Editing a minibinder against a bacterial HepT-like protein

The starting design is a 76-residue minibinder with three helices and a long acidic loop, modelled against a bacterial HepT-like domain-containing protein.

Target sequence: MKKERLSFLLGYILSQEEEVKKIYREIQNINPEMKEKTIYLAYNLHNLYNASFFHKEILKRMSIEIPGIRPKVLSKESFIILNELRGFRYIFRHAYNYEIIPEKVNMLKEKITKNWSIVEEDLNNFKNWLKENLR

Starting binder: ESERARTFREALREAKATAKRLNFDPDEDDDEEDEEDDDDIDILELFLGTSEKTKRRRRRYMRYMLFELFAEEPDQ

A model of the two together, with the target as the first chain:
């Protein structure tokens, strides 16, 4: 494994982590009772996924261990949450074909805020793995 | 241009080669296709820029490198 690539990935992940935390705090602070905020909440949920650097194929591969070759980075819980975010991102970007339903946006917010610590732990473990392989 | 910029372009070229071999499309989850010429990459703007265009380009390139890291397939 070439250390230069691990270095670029680690630097990117550290940078994105700060943006992800900022977006997550904004999501936590949006009052779900204010219906005029529904689109703003949906926009931040869309951005949470985008800032997280994930992709359908990457999520799948990060959830599967190949012993002796690569670790399992994402727990089942993290995969489920991130995949729901990915599906919502698709809906948000195609809003002209789909109705953005306030109740569903708020349900997703609740799932994310309840489970985001699991995602953070998995990503922290991945950062540590990168650091170990840079030595 | 700097040593870090040259190293980044080399790494990106290799990651793209792997992606092509394995049919990985870094834009699959995005509806906005970005067909910008990689030869026009301003490395300083890529790492320091805050525009939405720069963020999408940065994410795309990191998806290539991240996919390469997880490209290994299990033996049959």
């Amino acid at each position: 494994m070439k250390k230069e690539r691990l270095s670029f990935l680690l630097g990117y992940i550290l940078s994105q982590e700060e943006e992800v935390k900022k977006i997550y705090r904004e999501i936590q602070n949006i009052n779900p009772e204010m219906k005029e905020k529904t689109i703003y909440l949906a926009y931040n949920l869309h951005n949470l996924y985008n800032a997280s650097f994930f992709h359908k194929e990457i999520l799948k591969r990060m959830s599967i261990e190949i012993p002796g070759i690569r670790p399992k980075v994402l727990s089942k819980e993290s995969f489920i949450i991130l995949n729901e975010l990915r599906g919502f991102r698709y809906i948000f970007r195609h809003a002209y074909n789909y109705e953005i339903i306030p109740e569903k946006v708020n349900m997703l917010k609740e799932k994310i805020t309840k489970n985001w610590s699991i995602v953070e732990e998995d990503l922290n473990n991945f950062k540590n793995w990168l650091k170990e392989n840079l030595r | 241009e700097s040593e870090r910029a040259r190293t980044f372009r080399e790494a990106l070229r290799e990651a793209k080669a792997t992606a092509k071999r394995l049919n990985f499309d870094p834009d699959e989850d995005d509806d906005e296709e970005d067909e910008e010429d990689d030869d026009d990459i301003d490395i300083l703007e890529l790492f320091l820029g805050t525009s939405e265009k720069t963020k999408r380009r940065r994410r795309r390139y990191m998806r290539y490198m991240l996919f390469e890291l997880f490209a290994e397939e299990p033996d049959q």

The binder's third helix lays M62, M65, L66, L69 and F70 across a largely hydrophobic surface that includes target L9, Y12, F53, I58, F126 and W129. Its first helix sits against target R5 and F8, while the acidic loop reaches target R86, R89 and R93. All structures and binding changes described here come from computation, and none has been checked by experiment. Each mutant is made from the best design so far, the reference, which is initially this starting design.

D30N/D31N/K55S/E68K is predicted to be severely damaging. Binder D30, D31, K55 and E68 form salt bridges with target R89, R93, E19 and R5, respectively, and the edits neutralize or reverse each charge. Lost charge pairing is a plausible cause, but the mutant cannot be placed reliably on the target, so its contacts are unknown.

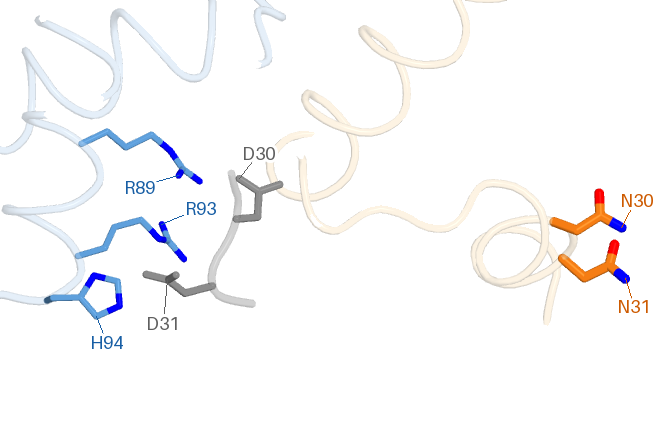
D30N and D31N are laid onto the reference pose, with old side chains in gray, new ones in orange and target R89, R93 and H94 in blue. These views use one predicted model apiece and draw its polar contacts as dashes; the description keeps to bonds found in a majority of the models.

A11L/L66F comes out ahead in the prediction. In the first helix, binder A11 touches only target R5, whereas leucine also reaches target E4 and F8. In the third helix, binder F66 keeps target L9, F53 and F126, gives up I58, and adds Y12 and I13. Both larger side chains probably fill the interface better, though their contributions cannot be separated. This mutant becomes the reference.

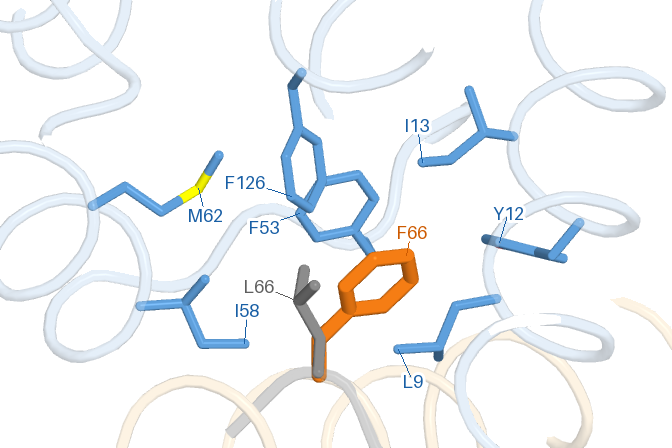
L66F is shown among target L9, Y12, I13, F53, I58 and F126.

E14K/F24M/F66G/E72T gives a large predicted loss. Glycine removes the binder's F66 ring from its hydrophobic site, and lysine puts a positive charge where binder E14 pairs with target R5. The binder also loses the F24 ring that lies against target H55, E57 and I58. Any of these could matter, and no dependable bound model emerges to distinguish them.

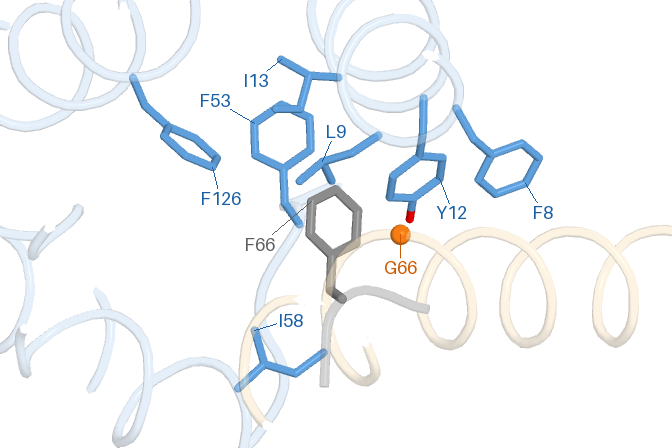
F66G is shown with target L9, Y12, I13, F53 and F126.

With M65Y/L69M, computed binding goes down sharply. Binder Y65 keeps the methionine's contacts with target R5 and F8 and adds L9. Binder M69 still meets target F126 and W129 but no longer reaches L6 or L9. A flexible methionine may span this site less well than leucine, although the bulkier residue at binder position 65 could also be responsible.

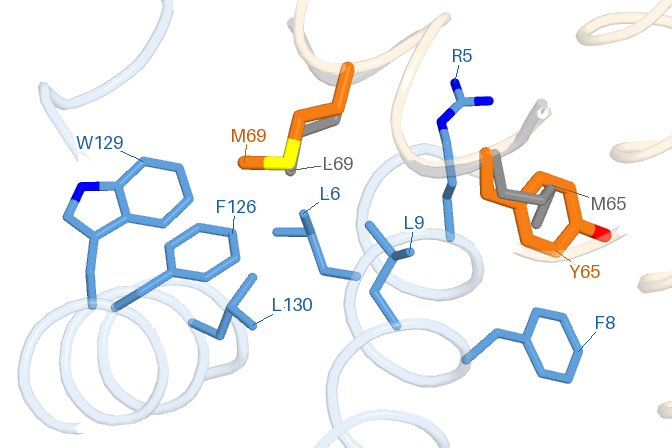
M65Y and L69M appear beside target R5, L6, F8, L9, F126 and W129.

R4E/M62E/L69M/A71G falls far behind in the prediction. In the reference, binder R4 and M62 rest against target F8 and Y12, and glutamate is generally a poor partner for an aromatic face. Methionine also reappears at binder position 69. The mutant's placement is too uncertain to say which change does the harm.

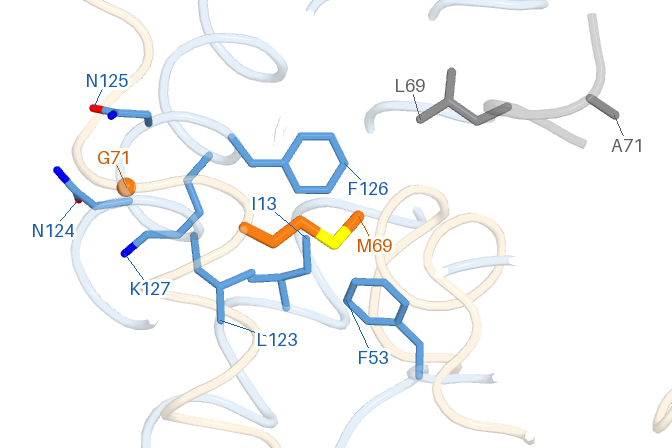
L69M and A71G are overlaid on the reference pose, with target I13, F53 and F126 among the residues drawn.

F24V/L69Y is expected to reduce affinity. The small valine in the binder's loop retains target E57 but loses H55 and I58. Binder Y69 keeps all of the leucine's partners and adds target R70. The contacts point toward lost packing at binder position 24, though placing a tyrosine hydroxyl in a hydrophobic site might carry its own cost.

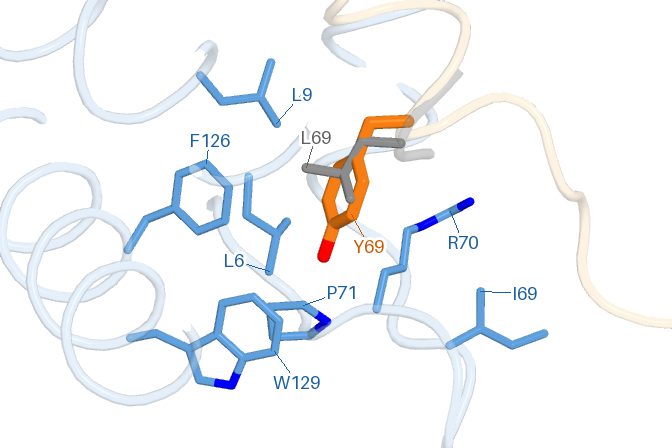
L69Y is shown with target L6, L9, R70, F126 and W129.

L22K/F24Y/D29Y/M62V is predicted to be highly damaging. Binder L22 has no persistent target contact, F24 lies against target H55, E57 and I58, and the binder's D29 backbone bonds to target R89. Valine shortens the side chain facing target Y12 and is a poorer helix former than methionine. Without a trustworthy model of the complex, the cause stays open.

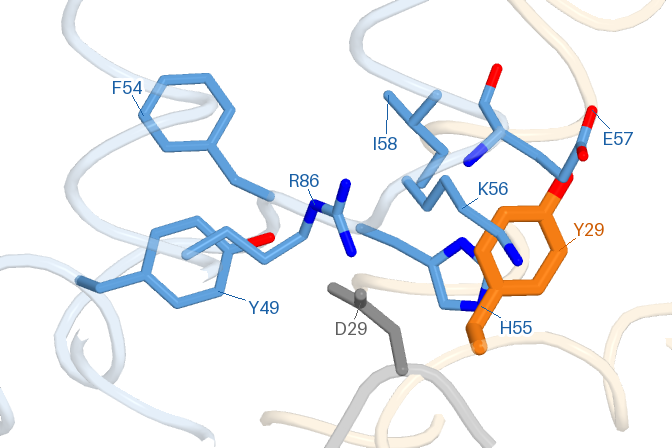
D29Y is superimposed on the reference pose near target Y49, H55, K56 and R86.

F8L/D30E/E32W/E72R comes out behind in the prediction. Binder L8 still touches target F8, and binder R72 keeps its backbone bond to target R70 while adding I66 and I69. The losses lie in the acidic loop: binder E30 retains the salt bridge to target R89 but drops the backbone bond to R93, and binder W32 replaces a salt bridge to target R93 with packing. Poorer polar pairing there may outweigh the added contacts.

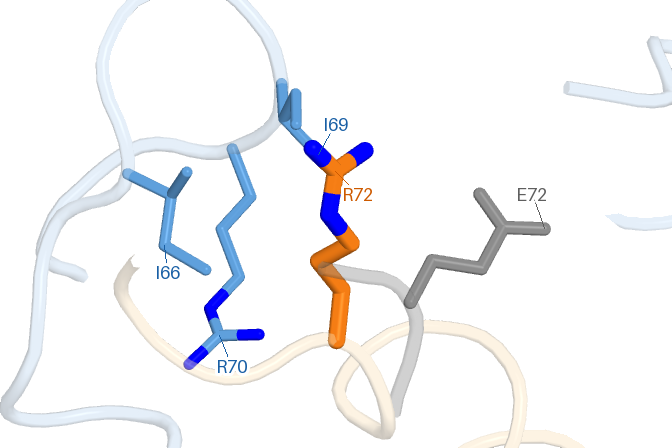
E72R is shown beside target I66, I69 and R70.

For A15Y/F67L, the predicted loss is large. Binder Y15 gains a hydrogen bond to target R5, which alanine only grazes, but binder R4, T7 and F8 lose their contacts, suggesting that the tyrosine displaces the first helix. Meanwhile, binder L67 keeps target R61 and loses I58, which the phenylalanine covers.

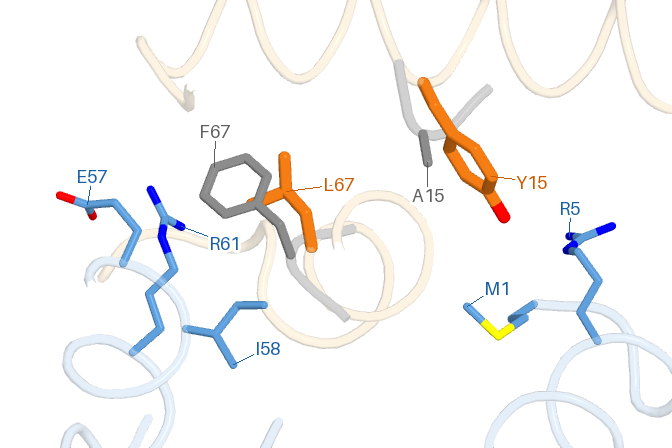
A15Y and F67L appear with target R5, E57, I58 and R61.

E14L/L22V is expected to reduce affinity greatly. Binder L14 cannot replace the glutamate's salt bridge to target R5, and the backbone bond from binder L11 to that arginine also disappears. Neither residue at binder position 22 makes a lasting target contact. The lost charge pair is the visible explanation, though valine could also destabilize the first helix.

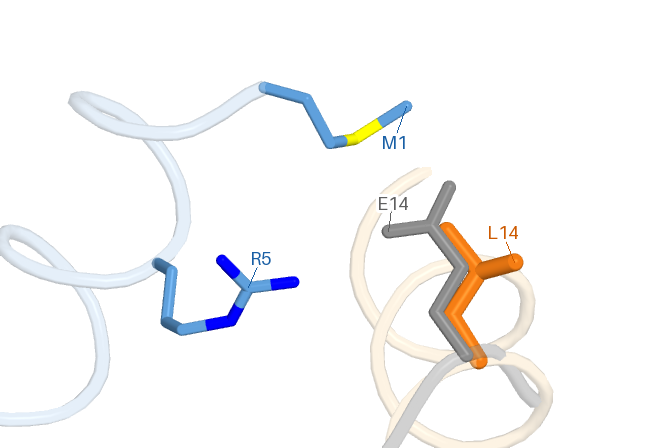
E14L is shown next to target M1 and R5.

Computed binding goes down with F67L/F70W. Binder L67 loses its hold on target I58 and R61. Binder F70 nestles among target R61, M62, R70, V73 and F126, whereas tryptophan meets only target I58 and R61 and loses the backbone bond to R70. The indole may be too large for that recess, but both edits give up packing.

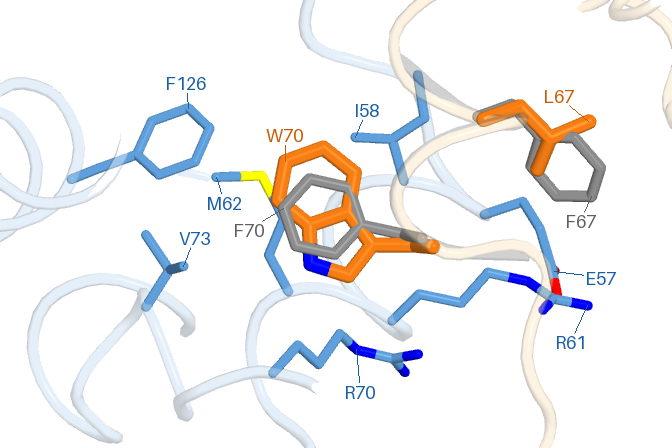
F67L and F70W are shown with target I58, R61, M62, R70, V73 and F126.

R4T/T7A/R59K/L69F is predicted to be advantageous. Binder F69 keeps target L6, L9, F126 and W129 and adds R70, as tyrosine does, but without a hydroxyl. Binder K59 preserves the hydrogen bond to the backbone of target N50 and avoids the arginine's close approach to target R89. Binder T4 still touches target F8, while binder A7 makes little contact. Fuller packing and less repulsion may both help. All four edits carry forward into the new reference, in which binder E28 occupies the site around target Y49, H55 and R86 that binder D29 holds in the starting design.

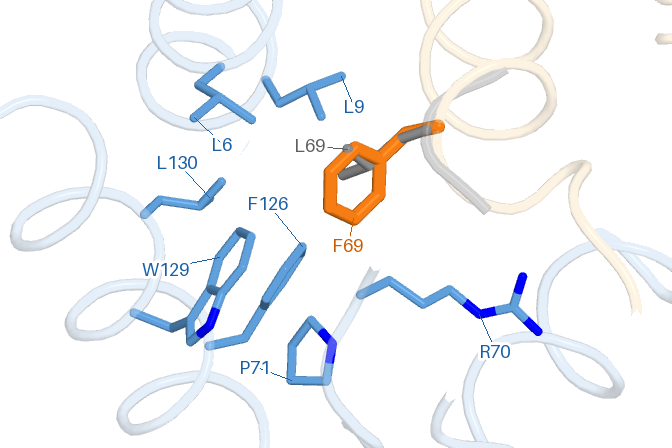
L69F is shown among target L6, L9, R70, F126 and W129.

F67Y/E72M comes out far behind in the prediction. Binder Y67 retains target I58 but loses R61. Binder M72 keeps target I69 and the backbone bond to R70, while trading target I66 for M1 and R5. The binder's D25 and D29 also lose contacts, so the edits may disturb the overall seating, but these modest shifts do not readily explain so large a drop.

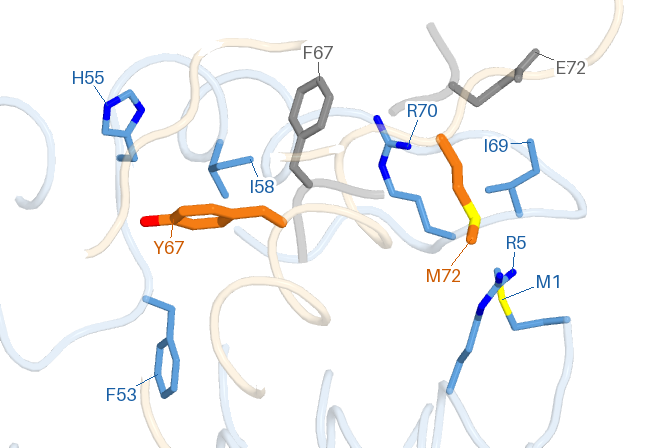
F67Y and E72M appear with target M1, R5, I58, I69 and R70.

E10Y/D30N/K59R/E73D gives a predicted loss. Binder Y10 gains packing against target M1, but binder N30 loses the hydrogen bonds to target R93 and H94. Binder R59 no longer bonds to target N50, and the shorter binder D73 fails to reach target R61. Together, these polar losses probably outweigh the new packing.

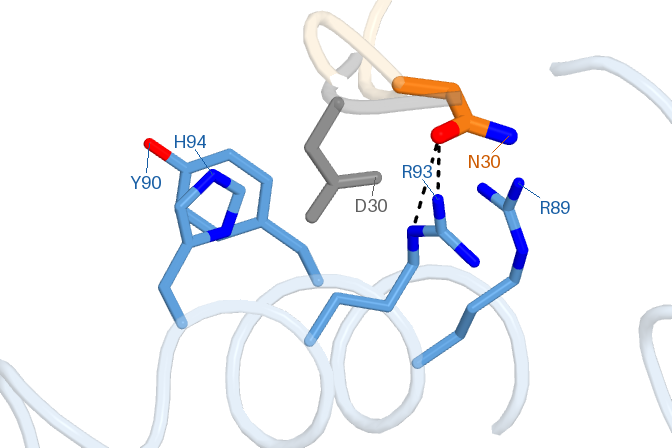
D30N is shown beside target R89, Y90, R93 and H94.

With E14S/E28L/D29P/E68Q, computed binding goes down steeply. Serine removes the binder's charge pair with target R5. Leucine cannot reproduce binder E28's hydrogen bonds to target Y49 and the K56 backbone, or its salt bridge to target R89, and proline constrains the neighboring backbone. These are inferences from the reference, since the mutant finds no convincing bound arrangement.

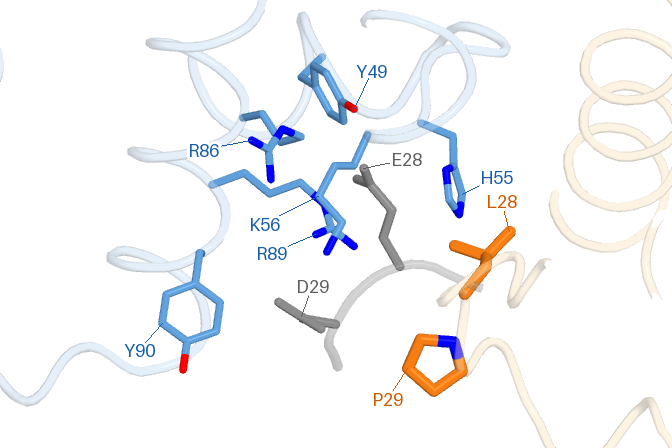
E28L and D29P are laid onto the reference pose near target Y49, H55, K56, R86, R89 and Y90.

R58Q/R63L is predicted to be tolerated, with essentially no change. Binder Q58 rests on target Y12 just as arginine does. Binder L63 gives up the hydrogen bond to the backbone of target F54 and contact with I58, but keeps target H55 and gains F53. Neither arginine appears essential, and with no predicted gain the reference stays as it is.

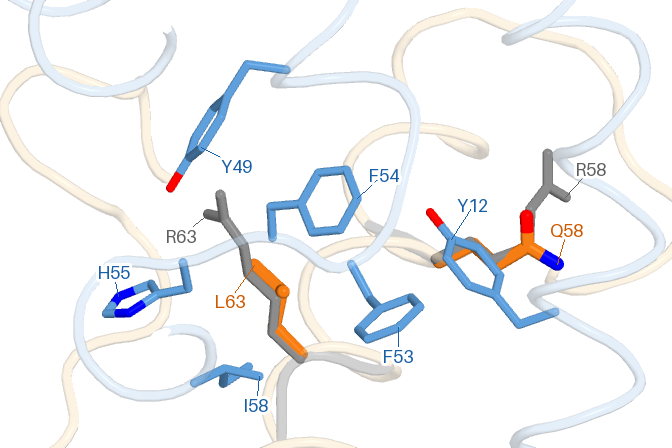
R58Q and R63L are shown with target Y12, F53, F54, H55 and I58.

F8L/L11F/E28P/R58Q brings a large predicted loss. Binder P28 keeps only target H55 from the glutamate's network, and binder D29 and D30 lose their hydrogen bonds to target R89, R93 and H94. Binder F11 touches only target R5, where leucine also covers M1, E4 and F8. Binder L8 and Q58 keep their partners, so the altered loop and the ring at binder position 11 are the likelier causes.

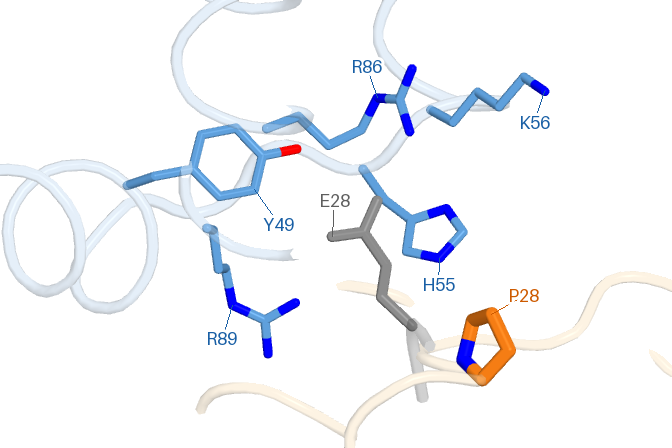
E28P is shown among target Y49, H55, K56, R86 and R89.

D30E/E33K/G49S/F69L is expected to reduce affinity. Returning binder position 69 to leucine loses target L6 and R70 while picking up M1. Binder E30 exchanges hydrogen bonds to target R93 and H94 for a salt bridge to R89, and binder E28 loses its bond to target Y49. Binder positions 33 and 49 make no lasting contact before or after. Both the smaller hydrophobe and the shifted loop may contribute.

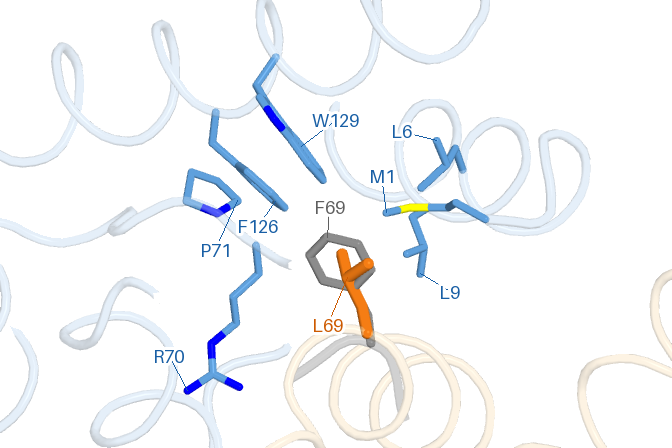
F69L appears with target M1, L6, L9, R70, F126 and W129.

R58L/F66L is predicted to be damaging. Binder L58 still lies against target Y12, but binder L66 keeps only target L9 and F53, losing Y12, I13 and I58. Because binder position 58 holds its contact and accepts glutamine in an earlier mutant, the missing ring is the more likely cause.

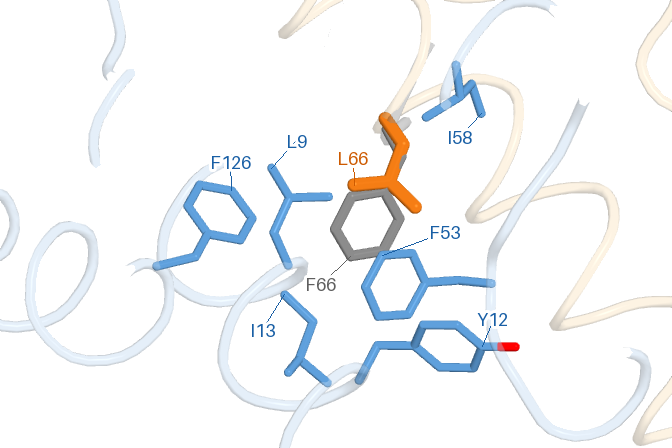
F66L is shown among target L9, Y12, I13, F53, I58 and F126.

The best design overall carries R4T/T7A/A11L/R59K/L66F/L69F. It comes out far ahead of the start in the prediction, and its interface is modelled with confidence.

Final binder: ESETARAFRELLREAKATAKRLNFDPDEDDDEEDEEDDDDIDILELFLGTSEKTKRRRKRYMRYMFFEFFAEEPDQ

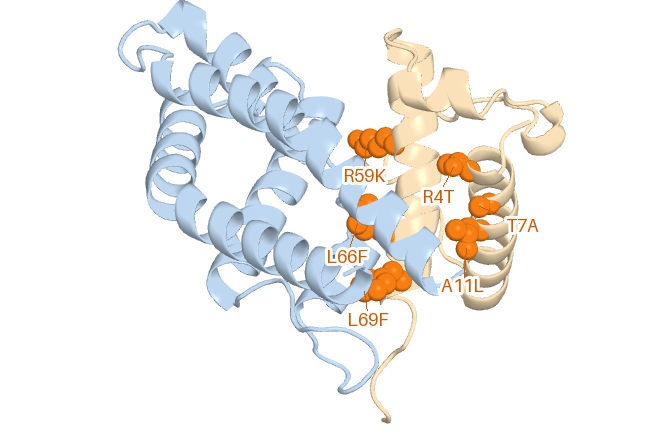
The whole final complex is shown with the target in pale blue, the binder in pale orange and the side chains that differ from the start as orange spheres.

The predictions favor a binder whose third helix presents a cluster of phenylalanines, although every mutant combines edits, so preferences at single positions remain inferences. Binder F66 fits among target L9, Y12, I13 and F53, and binder F67 covers target I58 and R61. Binder F69 spans target L6, L9, F126 and W129, while binder F70 fills the recess by target M62 and V73. Mutants that put smaller residues, tyrosine or tryptophan into this cluster all come out behind. On the first helix, the predictions favor leucine at binder position 11 and glutamate at 14, facing target R5.

Around that core, the favored binder keeps F24 against target H55 and I58, an acidic loop with E28, D30 and D31 facing the target's basic patch from R86 to H94, and E73 reaching target R61. Lysine appears preferable to arginine at binder position 59, while positions 58 and 63 allow some variation. The changes to avoid, by these predictions, are removing or reversing the charges that face target arginines, putting proline into the acidic loop, and crowding the first helix with additional aromatic rings.